Editing a nanobody against a Spiroplasma DUF3781 protein

The starting design is a nanobody (VHH) that lies with its framework against a helix of the target, a DUF3781 domain-containing protein from an unclassified Spiroplasma, while its CDR3 reaches the neighbouring strands. All structures and outcomes here are computed rather than measured, and reflect how a prediction rates each variant's interface.

Target sequence: MSFYQKNEYNLSTHSYYRIKQRLNLNVSDLELRGKVNEIISRSTYSWETKKDLYIQSNINEIYFVIDKASKLIVTATKISYSKQLEILENEK

Starting design: QVQLVETGGGLVQAGGSLRLSCAASGNIFNINVNGWFRQAPGKQRELVAAISSGRSREYADSVKGRFTISRDNTKGSVYLQMNSLKPEDTAVYYCAALLQIGPRTNRLYWGRGTQVTVSS

This is the structural model for those sequences.
Amino acid sequence: MSFYQKNEYNLSTHSYYRIKQRLNLNVSDLELRGKVNEIISRSTYSWETKKDLYIQSNINEIYFVIDKASKLIVTATKISYSKQLEILENEK
Amino acid sequence: QVQLVETGGGLVQAGGSLRLSCAASGNIFNINVNGWFRQAPGKQRELVAAISSGRSREYADSVKGRFTISRDNTKGSVYLQMNSLKPEDTAVYYCAALLQIGPRTNRLYWGRGTQVTVSS
């Protein structure tokens, strides 16, 4: 059994369009999940809360926001360092 | 692990200036983001300013143009220069540091706070 899993994260229905648009990805919908997981595998900065995982894409300062329980990418958006601190300060 | 100690608070008249300092000790080279928060009586704690290791500086709208965050990378010290102070700036000010302690694990460390009181 392999312990390494390509395409670990799935995209939510609502995130497909946002990911392609915000990351300017020129791939087919069939290839999008694979391309996104490739970008995630190369990420150099990430952090988490109890519920969510935040992975910097290194493209246009966009983070993938991932629900940890479902391994679902729920959105892709810019997150500033000040916003990161606010999110973590509010974490309980 | 990091310890943070704020200094420089006090009583100042409106229009005046104060400079807050945050001394850091311990594992200071793993700090990715420094911040200043403040909490006024009966209010929620709010972010005032943040500085990244890459030198990006960010400010709350209420303090833009009056406050400046800076970092001395040699000492690991962080500062908040507060000019044109107003009574609504009265609060306890807290230094915060965000450390990367694992590949995806971050920990936010806090100082004990320093009181700033701005009188009319």

Numbering runs sequentially along each chain, not by an antibody scheme. The binder's Val33, Phe37, Leu47 and Leu98 gather around Leu85 of the target helix. At one end of that helix, binder Glu58 hydrogen-bonds to target Ser80, Ser82 and the backbone of Tyr81 and Ser82. At the other, binder Arg45 forms a salt bridge with target Glu89.

Q: How does A50Y/E58A/L108V compare with the starting design?

A: It ranks far lower, with no reliable placement on the target. Alanine cannot make binder Glu58's side-chain hydrogen bonds, tyrosine adds bulk beside target Ser82, and valine has less reach toward target Leu88 and Glu89. Any of these could contribute.

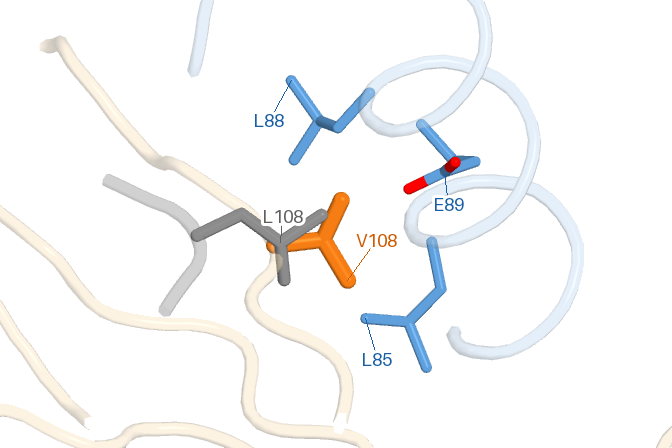
L108V is shown near target Leu85, Leu88 and Glu89, with the old side chain gray, the new one orange and the target's residues blue. Dashes in these pictures mark polar contacts in a single prediction; the discussion ignores those that don't recur across predictions.

Q: What does G35D/L98G/N106Y do?

A: This variant is expected to be a much weaker binder, and its position is uncertain. It puts a charge near hydrophobic target Leu85, removes a leucine resting on target Gln84, Leu85 and Leu88, and enlarges the residue facing target Trp47. The effects cannot be separated.

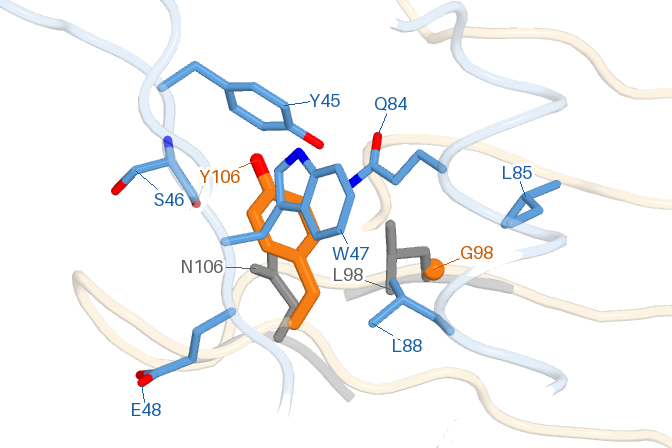
N106Y and L98G are laid onto the earlier pose, near target Trp47, Gln84, Leu85 and Leu88.

Q: How does N32S/N34D/R104G fare?

A: It ranks far lower and does not dock convincingly. Binder Arg104 hydrogen-bonds to target Tyr9 and lies against Leu53, and glycine removes that side chain. The CDR1 edits shorten the residue touching target Tyr45 and add a charge near Leu85, so they may matter too.

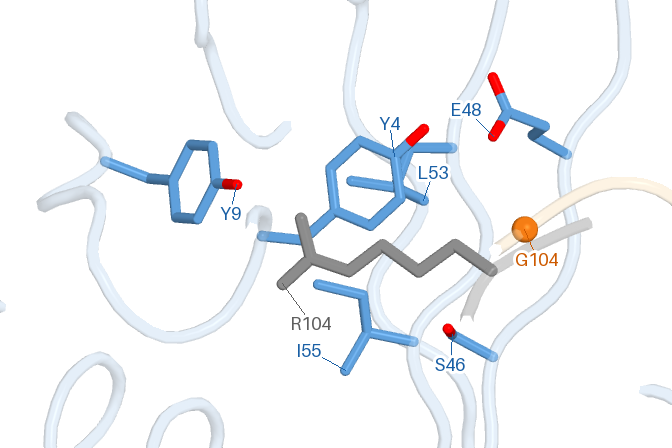
R104G appears with target Tyr9, Leu53 and Ile55.

Q: What about N32G/V33I/R104G?

A: Much weaker binding is predicted, with no dependable pose. Besides losing Arg104, the binder gives up its side chain on target Tyr45 and grows by a carbon against target Tyr81 and Leu85. No single edit can be blamed.

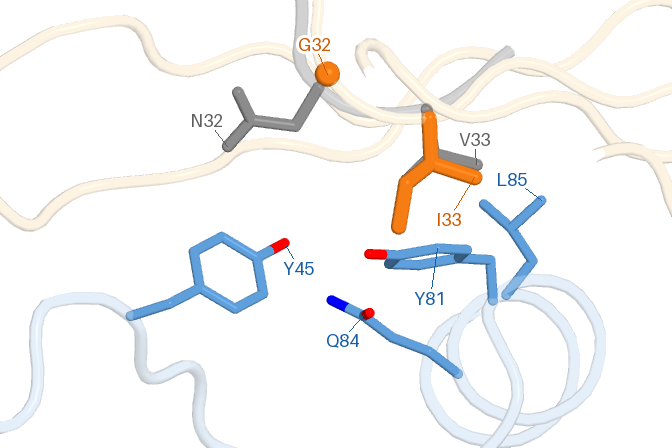
V33I and N32G are drawn with target Tyr45, Tyr81 and Leu85.

Q: Where does V33Y/A50Y/N106S rank?

A: Far lower, and no clear binding arrangement emerges. Two tyrosines replace small residues facing target Tyr81, Ser82 and Leu85, which may crowd the helix. Serine also offers target Trp47 less surface than asparagine does.

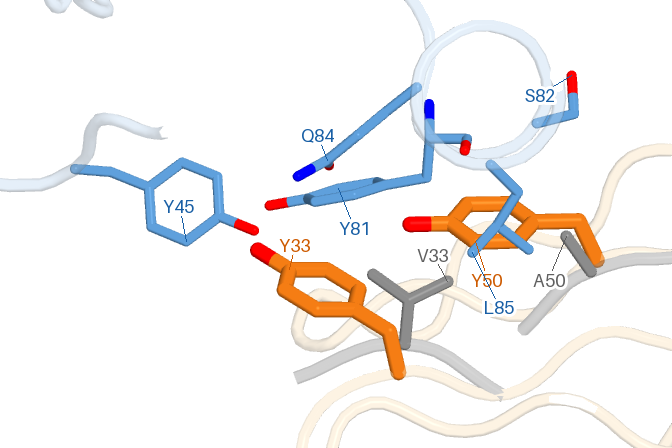
V33Y and A50Y are laid onto the earlier pose, beside target Tyr81, Ser82 and Leu85.

Q: What follows from N32R/S52I/L108F?

A: The variant is expected to be a far weaker binder and cannot be placed with confidence. The side chains facing target Tyr45, Tyr81 and the Leu88–Glu89 patch all grow, so crowding is possible, though its location is unknown.

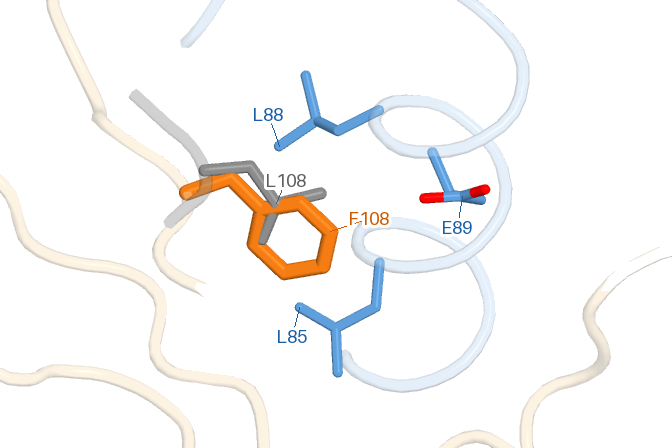
L108F is shown beside target Leu85, Leu88 and Glu89.

Q: What does N34T do alone?

A: It ranks lower, leaving the start as the best design so far. Asparagine and threonine both only graze target Leu85. Elsewhere, binder Ser56 meets target Tyr81, binder Arg104 leaves target Tyr9 and Leu53, and binder Leu108 leaves target Glu89. The local contacts do not explain the drop.

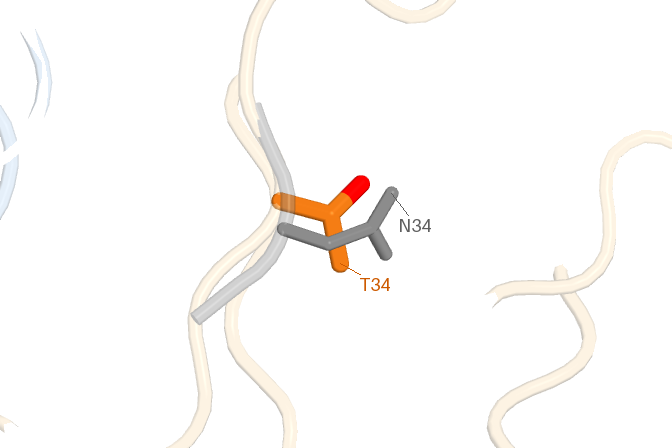
N34T is shown with no target residue close enough to draw.

Q: How does L108Y fare?

A: It ranks higher and is carried forward. Tyrosine keeps leucine's contacts with target Leu88 and Glu89, reaches Lys92 and hydrogen-bonds to Glu89. A ring with a polar tip plausibly suits this partly hydrophobic, partly charged patch, though other shifts may contribute. Binder Leu98 trades target Gln84 for Trp47, and binder Arg45 settles against target Glu89, near the like charge of Lys92. The gain comes despite binder Arg104 losing target Tyr9 and Leu53.

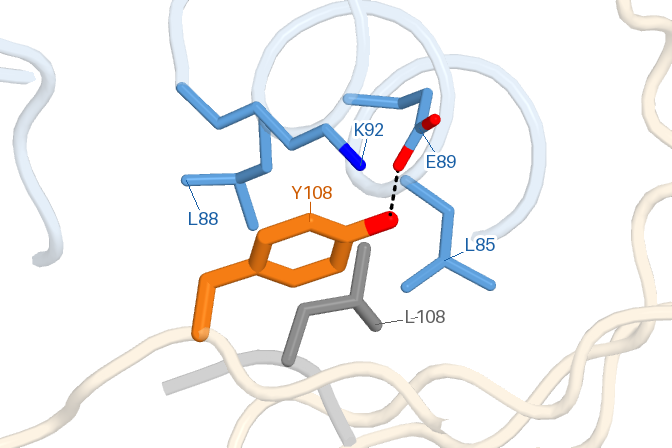
L108Y appears with target Leu85, Leu88, Glu89 and Lys92.

Q: What happens when N32G/T105L/N106H is added?

A: The result is expected to be a stronger binder and becomes the best design so far. Binder Leu105 lies against target Trp47 and Glu48, where threonine has no steady contact. Binder His106, like asparagine, hydrogen-bonds to the target's Ser46 backbone, doing so through its own backbone, and also rests on target Tyr45, which binder Gly32 now hardly reaches. Binder Arg104 gains target Ser43 and a hydrogen bond to the Ile40 backbone. Fuller contact along the strand may explain the gain, but no edit is isolated.

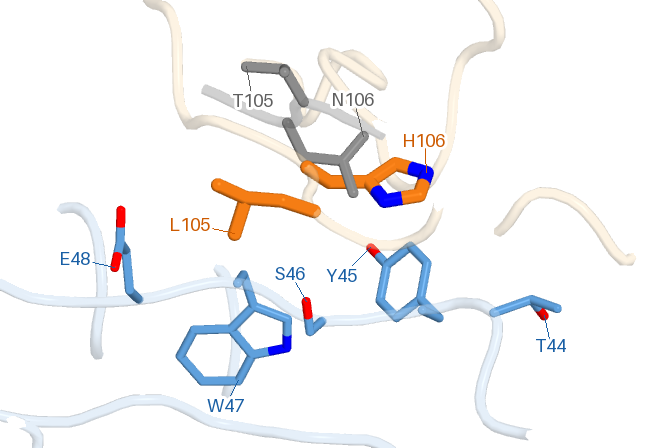
N106H and T105L are drawn with target Tyr45, Ser46, Trp47 and Glu48.

Q: What is the effect of L98F?

A: It ranks far lower. Phenylalanine keeps target Trp47 and Leu88 and exchanges Gln84 for Tyr45, while binder Arg104 loses target Ile40, Ser43 and Thr44. The larger ring may displace CDR3, outweighing contacts gained at target Ser80 and Glu86.

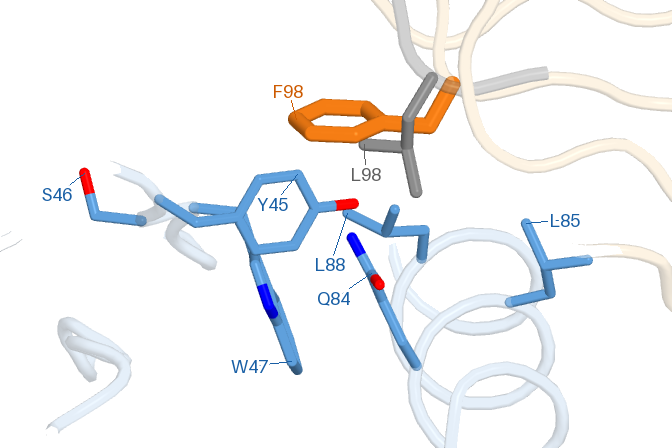
L98F is shown among target Tyr45, Trp47, Gln84 and Leu88.

Q: What does the reversal Y108L do?

A: The rank is about the same, and Tyr108 stays. Leucine still touches target Leu88 but loses Glu89 and the hydrogen bond to it, while binder Trp110 moves from target Lys92 to Glu89. Tyrosine's earlier advantage seems to depend on the rest of the design.

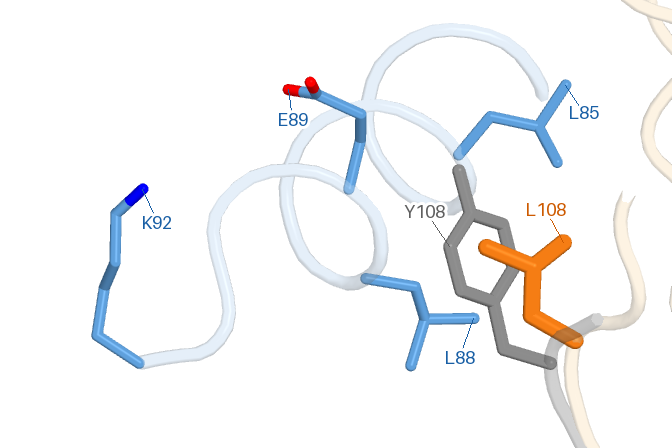
Y108L appears beside target Leu88, Glu89 and Lys92.

Q: How does L98T compare?

A: It is expected to be a stronger binder, and the edit is kept. Leucine's contacts with target Trp47, Gln84 and Leu88 give way to a hydrogen bond with Tyr45, and binder Tyr108 regains target Lys92. Together with the phenylalanine result, this suggests that a compact polar side chain suits the site better than hydrophobic bulk.

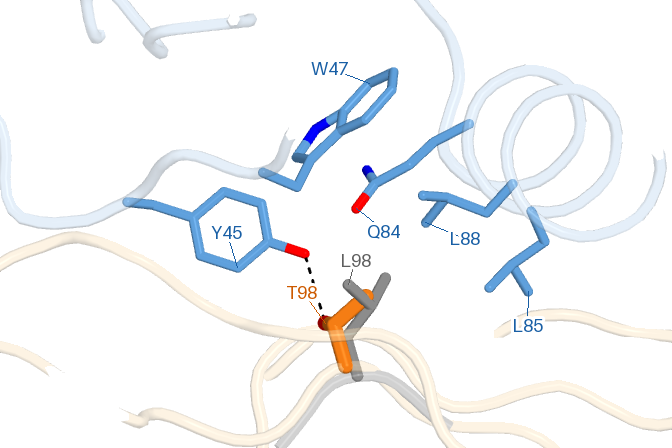
L98T is drawn with target Tyr45, Trp47, Gln84 and Leu88.

Q: Where does S56I rank?

A: Roughly level with the best design so far, which keeps serine. Both side chains lean on target Tyr81, and the extra hydrophobic surface brings no evident benefit.

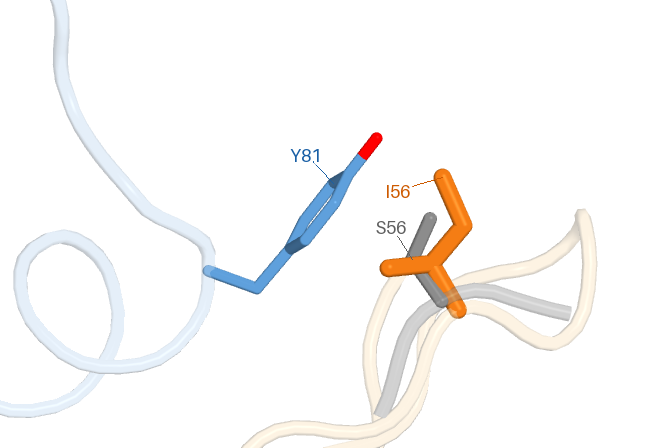
S56I is shown next to target Tyr81.

Q: What comes of G35S/S52T/Y108F?

A: A much weaker binder is expected, with no trustworthy pose. The edits add bulk near target Leu85 and Tyr81 and remove the hydroxyl available to target Glu89. Since leucine is tolerated at binder position 108, crowding at 35 or 52 seems likelier than the lost hydrogen bond, though this is unproven.

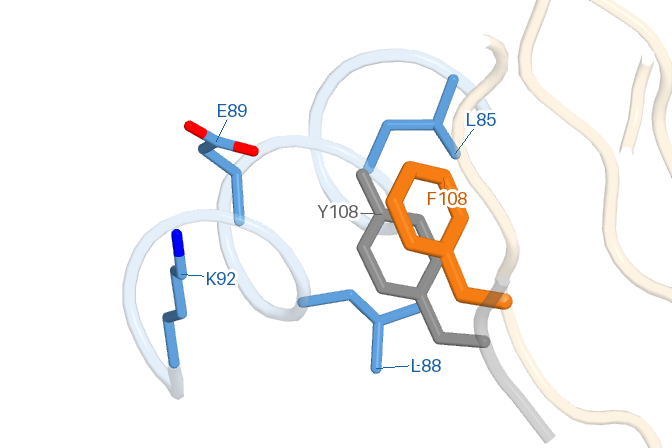
Y108F appears with target Leu85, Leu88, Glu89 and Lys92.

Q: How does V33L/G35A/E58I fare?

A: It ranks far lower, and the binder shifts. Its Ile58 lands on target Leu88, without glutamate's hydrogen bonds to Tyr81 and Ser82. Binder Leu33 slides from target Tyr81 toward Leu88 and Glu89, while binder Ala35 still only brushes target Leu85. The salt bridge from binder Arg45 also breaks. Lost anchoring and added bulk could both be responsible.

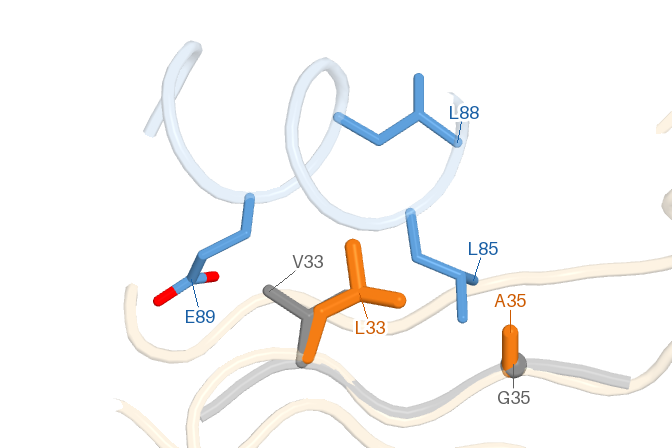
V33L and G35A are shown near target Leu85, Leu88 and Glu89, with the old binder laid onto the variant's pose.

Q: What about V33A/L105A/Y108W?

A: The prediction is for a far weaker binder whose placement is unresolved. The alanines trim side chains touching target Tyr81 and Leu85 on the helix and Trp47 and Glu48 on the strand. Tryptophan may also fit poorly beside target Leu88 and Glu89.

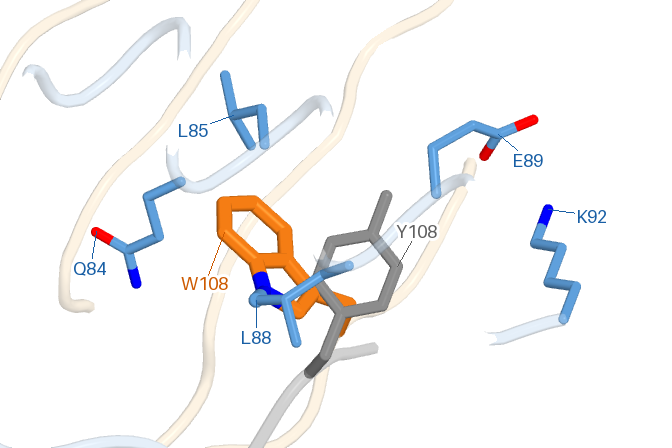
Y108W is drawn with target Leu85, Leu88, Glu89 and Lys92.

Q: What does the charge swap R107E do?

A: It leaves the rank essentially unchanged and is not kept. Arginine only skims target Glu48 and glutamate makes no lasting contact, so charge here appears to matter little.

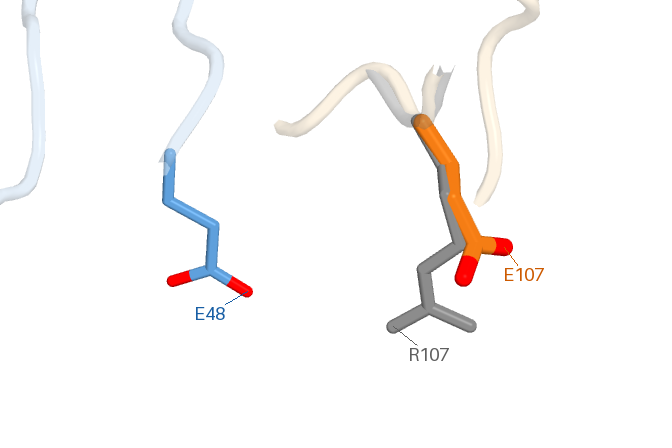
R107E is shown near target Glu48.

Q: What is the effect of H106L?

A: The variant ranks far lower and has no reliable pose. Binder His106 rests on target Tyr45 and pairs backbone to backbone with target Ser46. Leucine has the same backbone groups, so histidine's flat, polar ring probably helps hold the loop in position.

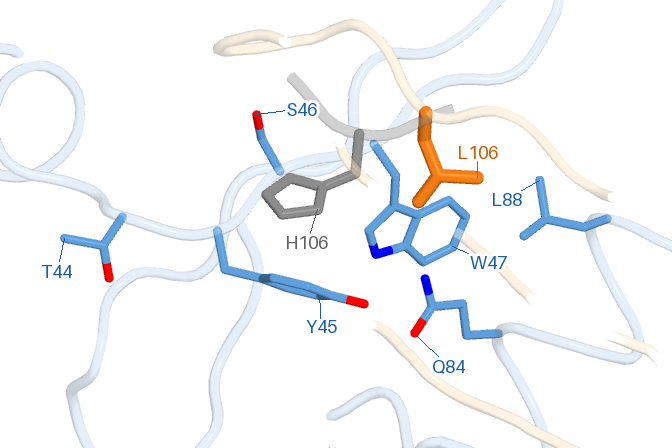
H106L appears with target Tyr45, Ser46 and Trp47.

The best design overall carries N32G/L98T/T105L/N106H/L108Y. It ranks far higher than the start, and its interface is predicted with confidence.

Final design: QVQLVETGGGLVQAGGSLRLSCAASGNIFNIGVNGWFRQAPGKQRELVAAISSGRSREYADSVKGRFTISRDNTKGSVYLQMNSLKPEDTAVYYCAATLQIGPRLHRYYWGRGTQVTVSS

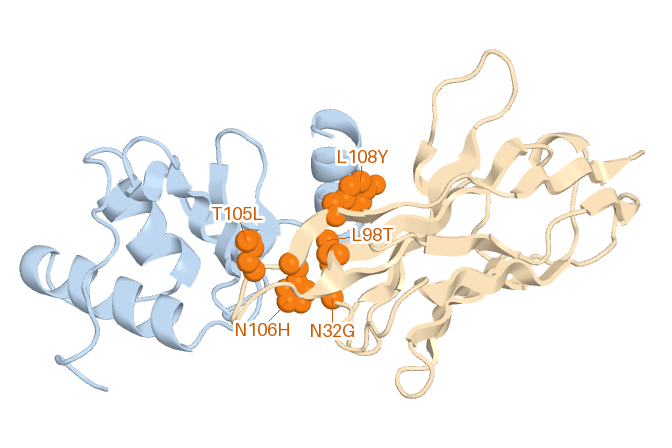
The final complex shows the target in pale blue and the binder in pale orange, with side chains that differ from the start as orange spheres.

The predictions favor a binder that holds both the target's helix and its neighbouring strand. On the helix, they favor keeping the binder's hydrophobic Val33, Phe37 and Leu47 around target Leu85, its Glu58 for hydrogen bonds to target Tyr81 and Ser82, and its Arg45 opposite target Glu89. Tyrosine at binder position 108 covers target Leu88, though leucine does about as well in a later design. Along the strand, they favor the binder's small polar Thr98 and its His106 ring at target Tyr45, accompanied by hydrophobic Leu105 on target Trp47 and long Arg104 reaching the target's Ile40 backbone.

Binder positions 56 and 107 tolerate the edits tried. The predictions argue against phenylalanine at 98, leucine at 106 and threonine at 34. They also lean against enlarging binder residues 33, 35, 50 and 52 or replacing Glu58, although that evidence comes only from combined edits.